Q: Which surface of Neisseria meningitidis serogroup B homoserine kinase does this minibinder cover?

Target: MSVYTSVSDDEMRGFLSGYDLGEFVSLQGIAQGITNSNYFLTTTSGRYVLTVFEVLKQEELPFFLELNRHLSMKGVAVAAPVARKDGRLDSVLAGKPACLVACLKGSDTALPTAEQCFHTGAMLAKMHLAAADFPLEMENPRYNAWWTEACARLLPVLSQDDAALLCSEIDALKDNLGNHLPSGIIHADLFKDNVLLDGGQVSGFIDFYYACRGNFMYDLAIAVNDWARTADNKLDEALKKAFIGGYEGVRPLSAEEKAYFPTAQRAGCIRFWVSRLLDFHFPQAGEMTFIKDPNAFRNLLLSLG

Starting binder: MSEELLERVRRYAEEEAERHGLTPLFDFESDDDYYYVKVSFVPPGSSSSEDAIDIYFFRVRRDRR

Predicted complex (target, then binder):
Amino acid sequence: MSVYTSVSDDEMRGFLSGYDLGEFVSLQGIAQGITNSNYFLTTTSGRYVLTVFEVLKQEELPFFLELNRHLSMKGVAVAAPVARKDGRLDSVLAGKPACLVACLKGSDTALPTAEQCFHTGAMLAKMHLAAADFPLEMENPRYNAWWTEACARLLPVLSQDDAALLCSEIDALKDNLGNHLPSGIIHADLFKDNVLLDGGQVSGFIDFYYACRGNFMYDLAIAVNDWARTADNKLDEALKKAFIGGYEGVRPLSAEEKAYFPTAQRAGCIRFWVSRLLDFHFPQAGEMTFIKDPNAFRNLLLSLG
Amino acid sequence: MSEELLERVRRYAEEEAERHGLTPLFDFESDDDYYYVKVSFVPPGSSSSEDAIDIYFFRVRRDRR
């Protein structure tokens, strides 16, 4: 569940003293999200999203908040962070890192249309271009070194067939990571549930807490693998074509990038198959845990034949 | 209590399904330590988990005595 930290009215009033947002009115927990505590915060000045970070360290938070501020200023549909009186974007609430961002209109979809795929692809390309002059860096913490190490941890608990598949795919990827291809800041997690739509238009990208440096085809492939994925874990070619078409309308792809896209799709499948396998086999302690299906990206990977 | 947590899972899944225009199908299993809840989100009119566009797994610790 997404609400882990309880916050009293007095704690909220203390927190709000660092902001010029008027008086506290109400705080309502949001059920969305897996890792963090999220709330709708209402003050006399407006309505905001409050996030209390359960995992991110205070020193990690400025990268993501500054990125969202930068993207917002460039016209990318993101939730602009709210600055404190002292100009900082990060804060502390209940002893944990916290921040405020603007509320975005719209909602996510489980069943996207080709039009929605097209517009989301276009906004992703806008984001990639807009971040070209962003001055901060973040190395991808969940890439070749990470999934190689994770594979070793998983081998004792995987079936023989799954272990062979995972090892074979990781071995193939190590020599074809696309390091020579165009790269920059990527979202790295642009699943359907991380994009808000208002009508047929993108109203916001959310959940940038996997953002890092990476090649643009990897980011596009992660999104396509989810946005075009069918119930039988294959790709809807019309949705894939629409998503990529929207992207290319803003940032044209080279022949080399197009040739790499199938490899990028395999890397995206490995990234999320591995993370879900780790969650499944080595779940965090607690009274309740939530896990997405590991087999979704395993089966998609197999279908890419 | 585990009963409260299981009801929270049911309510969360029903709200998520309604928000997306989907139907949640529940499959419950248990062992000595945990209840396991599989939620398959299927299109309206489907009664088969094979039609699921998303599947969520929940693990809820059983009450100890």
């Amino acid at each position: 569940m997404s609400v882990y930290t309880s916050v009293s009215d007095d704690e909220m009033r203390g927190f709000l003293s660092g902001y010029d947002l008027g008086e506290f009115v109400s705080l309502q927990g949001i059920a969305q999200g897996i890792t963090n505590s999220n709330y709708f915060l209402t003050t006399t000045s407006g309505r905001y999203v409050l996030t209390v970070f359960e995992v991110l360290k205070q020193e990690e938070l400025p990268f993501f908040l500054e990125l969202n501020r930068h993207l917002s200023m460039k016209g990318v549909a993101v939730a602009a962070p709210v600055a404190r009186k002292d100009g900082r974007l990060d804060s502390v609430l209940a002893g944990k890192p916290a921040c405020l961002v603007a509320c975005l209109k719209g909602s996510d979809t489980a069943l996207p249309t080709a039009e929605q795929c097209f517009h989301t692809g276009a906004m992703l390309a806008k984001m990639h271009l807009a971040a070209a002059d962003f001055p901060l860096e973040m190395e991808n913490p969940r890439y070749n070194a990470w999934w190689t190490e994770a594979c070793a941890r998983l081998l004792p608990v995987l079936s023989q067939d799954d272990a062979a598949l995972l090892c074979s795919e990781i071995d193939a990827l190590k020599d074809n990571l696309g390091n020579h291809l165009p790269s920059g800041i990527i979202h790295a997690d642009l699943f359907k549930d991380n994009v808000l739509l208002d009508g047929g238009q993108v109203s916001g990208f959310i959940d940038f807490y996997y953002a890092c440096r990476g090649n643009f085809m990897y980011d596009l492939a992660i999104a396509v693998n989810d946005w075009a994925r069918t119930a039988d874990n294959k790709l809807d070619e019309a949705l894939k074509k629409a998503f990529i078409g929207g992207y290319e309308g803003v940032r044209p792809l080279s022949a080399e990038e197009k040739a790499y896209f199938p490899t990028a799709q395999r890397a995206g499948c490995i990234r999320f198959w591995v993370s879900r396998l780790l969650d499944f086999h080595f779940p965090q302690a607690g009274e309740m845990t939530f896990i997405k299906d590991p087999n979704a990206f395993r089966n998609l990977l197999l279908s890419l034949g | 209590m585990s009963e409260e947590l299981l009801e929270r899972v049911r309510r969360y899944a029903e709200e998520e399904a309604e928000r997306h225009g989907l139907t949640p199908l529940f499959d419950f299993e248990s062992d000595d330590d945990y209840y396991y809840v599989k939620v398959s989100f299927v299109p309206p009119g489907s009664s088969s988990s094979e039609d699921a566009i998303d599947i969520y797994f929940f693990r809820v610790r059983r009450d100890r005595r």

A: Its third strand pairs with the target's backbone along E287 to I291, while its first helix reaches the target's N-terminus and the loop around D108. All structures and binding effects here come from computation, not measurement. Each step edits the best binder so far, called the reference.

Q: Binder Y12 rests on target M1, A52 grazes A231, and F58 lies against F290. Do Y12→F, A52→V and F58→Y tend to improve or spoil binding?

A: They tend to spoil predicted binding badly. Binder F12 only brushes target A31, V52 and Y58 keep the old contacts, and D54 loses its salt bridge to target R229. No single edit can be blamed.

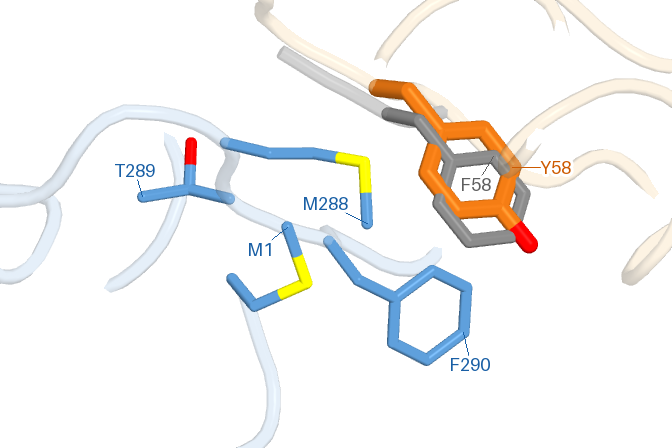
Binder F58→Y beside target M288 and F290, with the old side chain gray, the new orange and target residues blue. Each close-up shows one of several predicted models, with close polar atoms joined by dashes; only those that persist from model to model count as bonds in the text.

Q: Binder E50 skims target A231, I53 meets A110 and L111, and F58 meets F290. Gain, loss or no change from E50→D, I53→T and F58→L?

A: A large predicted loss. The binder has no reliable placement, perhaps because smaller side chains at 53 and 58 bury less nonpolar surface.

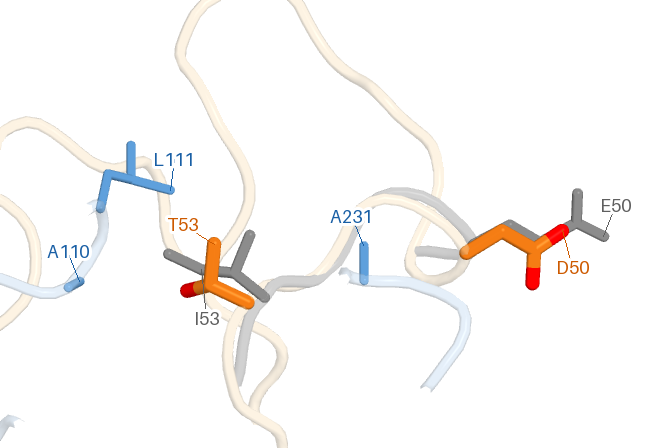
Binder I53→T and E50→D with target A110, L111 and A231.

Q: Binder I53 touches target A110 and L111, while R59 touches P283 and pairs with T289's backbone. Do I53→V and R59→H help or hurt?

A: They help in the prediction, giving a new reference. Binder V53 meets target A231, and H59 keeps the pairing while settling against F280 and I291. Binder F57 adds target F280 and P294. A compact ring may suit this nonpolar patch better than arginine, though the edits share the credit.

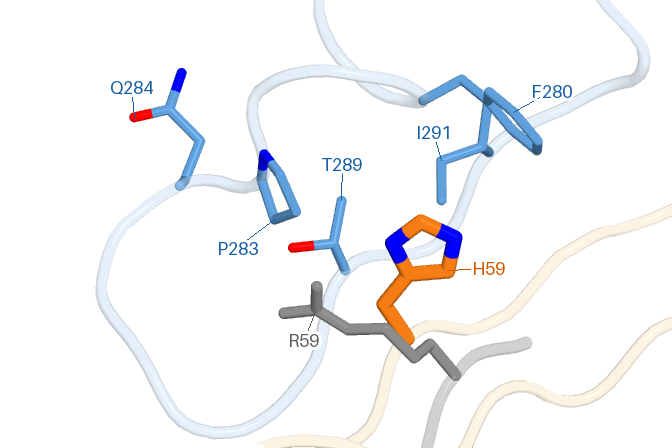
Binder R59→H with target F280, P283, T289 and I291.

Q: Binder D54 now has no lasting contact, and R61 lies against target E287, pairing with its backbone. Are D54→G and R61→S likely to improve or spoil binding?

A: They are expected to spoil it greatly. Binder S61 retains those contacts, but Y12 loses target I34 and H59 loses F280. Glycine's flexibility may loosen the strand.

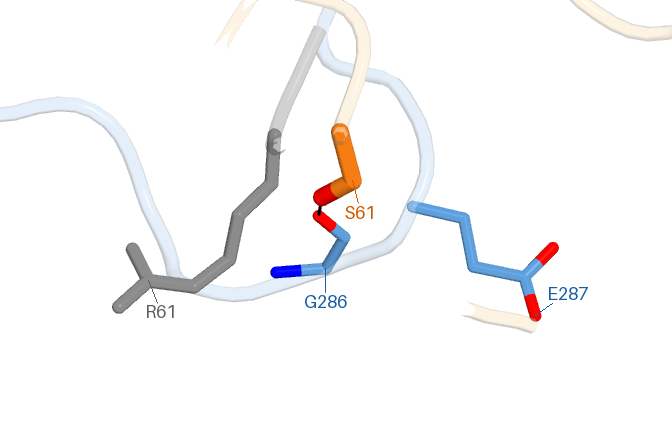
Binder R61→S with target G286 and E287.

Q: Binder H20 touches target A110, F28 has no regular partner, and F57 sits among target F280, I291, D293 and P294. Gain, loss or no change from H20→L, F28→V and F57→Y?

A: A predicted gain, and all three carry forward. Binder Y57 keeps those neighbours and the backbone bond to I291, L20 only grazes A110, and V28 stays uninvolved. Binder Y12 gains target F290, which may offset binder D54 approaching the similarly negative target D293.

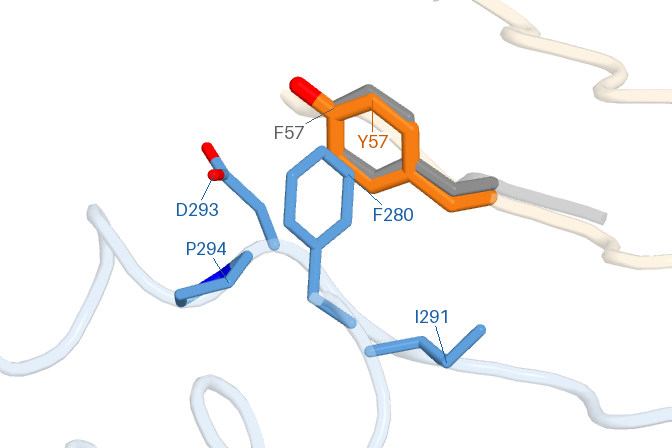
Binder F57→Y with target F280, I291, D293 and P294.

Q: Binder E4 makes no stable contact, while Y12 leans on target I34 and F290. Do E4→D and Y12→E help or hurt?

A: They hurt predicted binding severely. The binder shifts, and its E12 meets target M1 instead. A carboxylate is probably a poor replacement for a ring between two hydrophobic side chains.

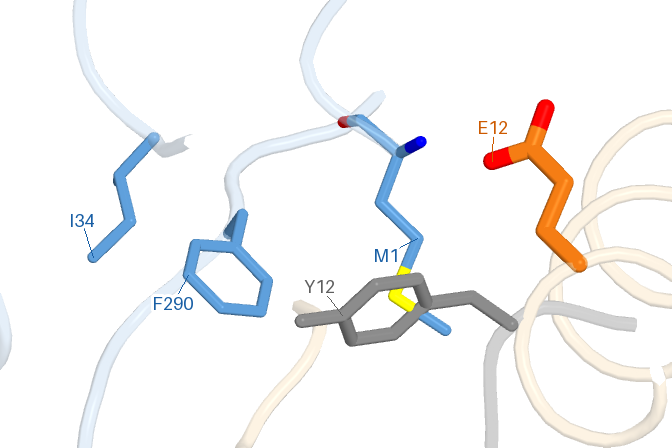
Binder Y12→E with target M1, I34 and F290.

Q: Binder R8 rests on target Y4, R11 brushes M1, and S49 has no consistent contact. Would R8→M, R11→E and S49→P improve or spoil binding?

A: They seem to do neither in the prediction, so the reference stays. Binder M8 touches target S2 and Y4, while E11 and P49 find no lasting partners. Methionine may stand in for arginine's nonpolar stem.

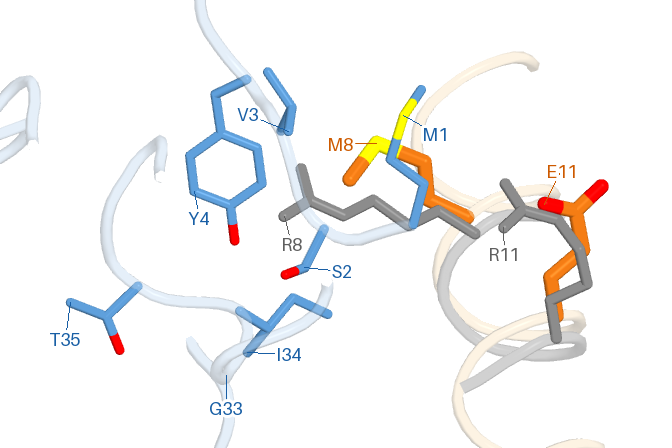
Binder R8→M and R11→E with target M1, S2 and Y4.

Q: Binder L5 and R61 both touch target E287, and R61 also hydrogen-bonds to G286's backbone. Gain, loss or no change from L5→H and R61→D?

A: A heavy computed loss. Both new residues still meet target E287, but the G286 bond disappears and the binder moves. Aspartate's side chain cannot donate hydrogen bonds as arginine's does, which may contribute.

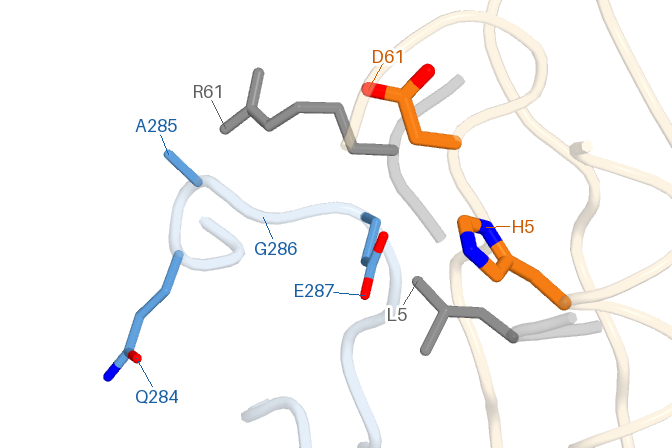
Binder R61→D and L5→H with target Q284 through E287.

Q: Binder Y56 lies on target F290, and Y57 contacts F280, I291, D293 and P294. Do Y56→T and Y57→E help or hurt?

A: They are predicted to hurt greatly. No dependable bound arrangement emerges. Glutamate would put negative charge in a largely nonpolar site beside target D293, a plausible mismatch.

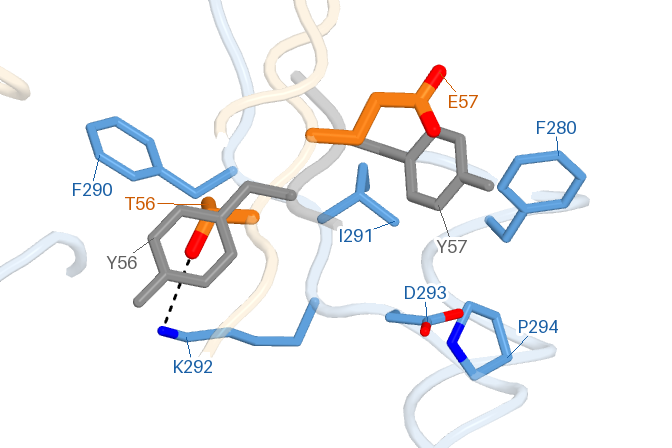
Binder Y57→E and Y56→T with target F280, F290, D293 and P294.

Q: Binder Y56 touches target F290, and H59 touches F280 and I291. Do Y56→M and H59→D tend to improve or spoil binding?

A: They tend to spoil modelled binding badly. The binder's position becomes uncertain, possibly because burying aspartate against those hydrophobic residues is costly.

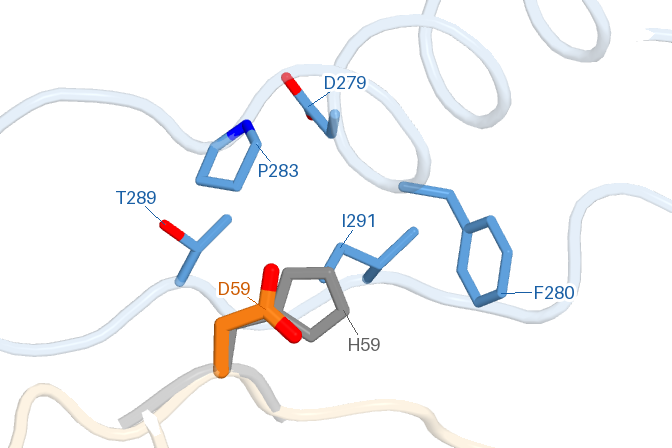
Binder H59→D, overlaid on the reference pose, with target D279, F280 and I291.

Q: Binder R11 only skims target M1, whereas Y57 occupies the patch around F280 and P294. Gain, loss or no change from R11→A and Y57→Q?

A: A large predicted loss. There is no trustworthy placement to inspect. Glutamine is neutral, so losing the ring may be damaging even without an added charge, although R11→A could contribute.

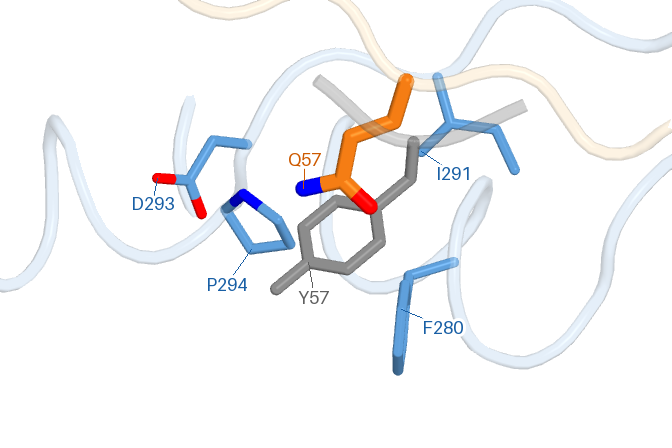
Binder Y57→Q with target F280, I291, D293 and P294.

Q: Binder Y34, on the second strand, meets target P283, and binder Y56 meets target F290. Do Y34→F and Y56→N help or hurt?

A: They help predicted binding, and this becomes the reference. Both residues keep their partners, binder R61 adds a hydrogen bond to target Q284's backbone, and binder D54 no longer sits close to target D293. The benefit may therefore be indirect.

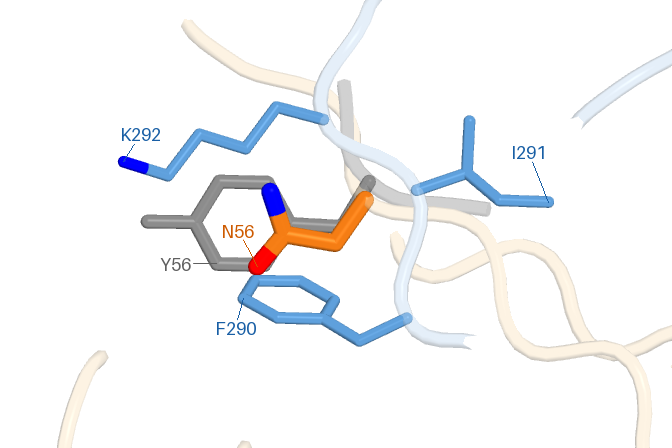
Binder Y56→N with target F290, I291 and K292.

Q: Binder N56 and F58 share target F290, F58 also reaches I34, and Y57 covers the F280 patch. Would N56→D, Y57→K and F58→Y improve or spoil binding?

A: They are expected to spoil it severely. The complex is too uncertain to assign contacts. Trading the ring at 57 for a charge is a likely cause, but the other edits remain suspects.

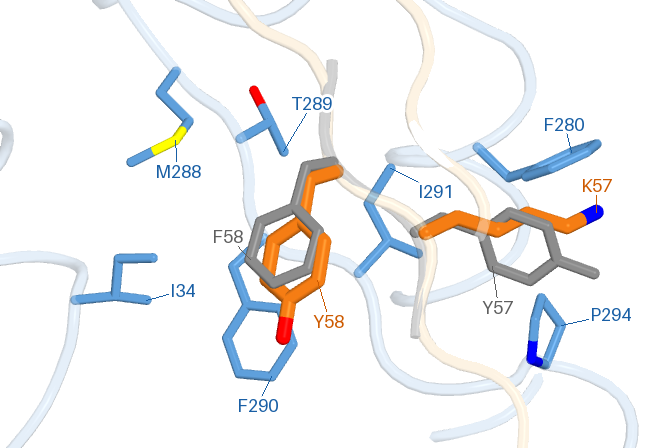
Binder Y57→K and F58→Y, overlaid on the reference pose, with target I34, F280 and F290.

Q: Binder S40 has no persistent contact, while R61's side chain bonds to the backbone of target Q284 and G286. Gain, loss or no change from S40→W and R61→K?

A: A steep computed loss. Binder K61 still pairs with target E287 but lacks both side-chain bonds, and W40 finds no partner. Positive charge alone seems insufficient, though the bulky tryptophan might also disturb the binder.

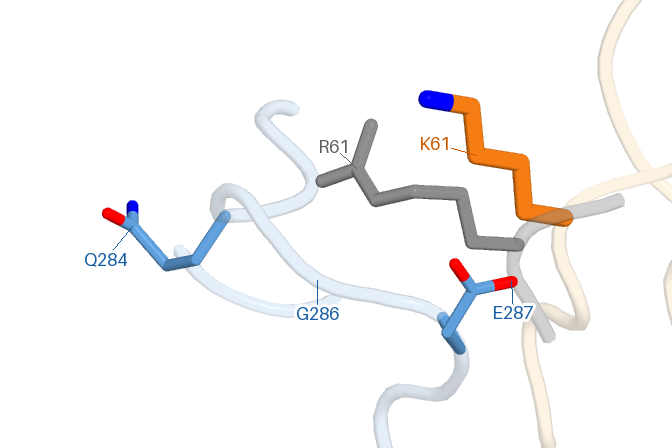
Binder R61→K with target Q284, G286 and E287.

Q: Binder R8 lies against target Y4 and I34, and R61 holds the Q284 to E287 loop. Do R8→L and R61→L help or hurt?

A: They hurt sharply in the prediction. Binder L8 meets target M1 instead, and L61 keeps only the E287 contacts. Leucine's side chain cannot hydrogen-bond, which probably matters beside this loop.

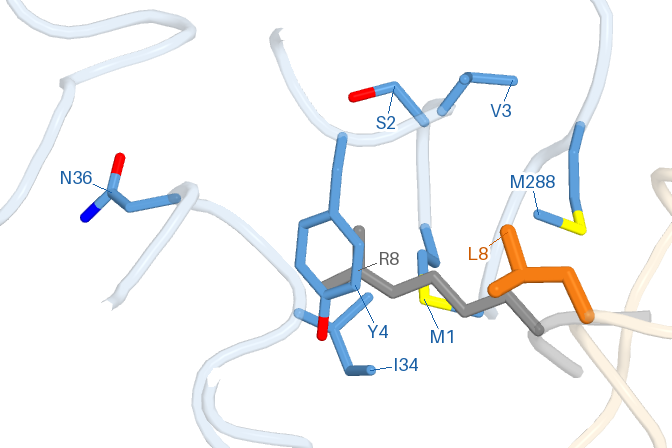
Binder R8→L with target M1, Y4 and I34.

Q: Which design comes out best?

A: The reference carrying H20→L, F28→V, Y34→F, I53→V, Y56→N, F57→Y and R59→H, predicted to be far better than the start.

Its sequence: MSEELLERVRRYAEEEAERLGLTPLFDVESDDDFYYVKVSFVPPGSSSSEDAVDINYFHVRRDRR

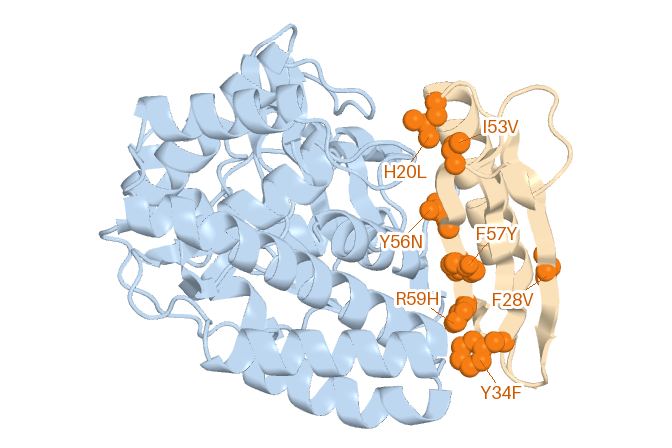
The whole final complex, with the target pale blue, the binder pale orange and side chains differing from the start as orange spheres.

Q: What does this target want from a binder?

A: The predictions favor a strand whose positions 55, 57, 59 and 61 pair with the backbone of target D293, I291, T289 and E287. Along it, they favor rings against target F280 and I291, here binder Y57 and H59, and arginine at 61 to bond with the backbone of target Q284 and G286. Binder Y12 and F58 supply aromatic cover for target I34 and F290, while binder position 56 can do without a ring.

Because edits come in groups, individual preferences remain inferences. Still, the predictions argue against charged or flexible polar side chains at binder position 57, acids at 12 or 59, tyrosine or leucine at 58, and replacing R61, even with lysine.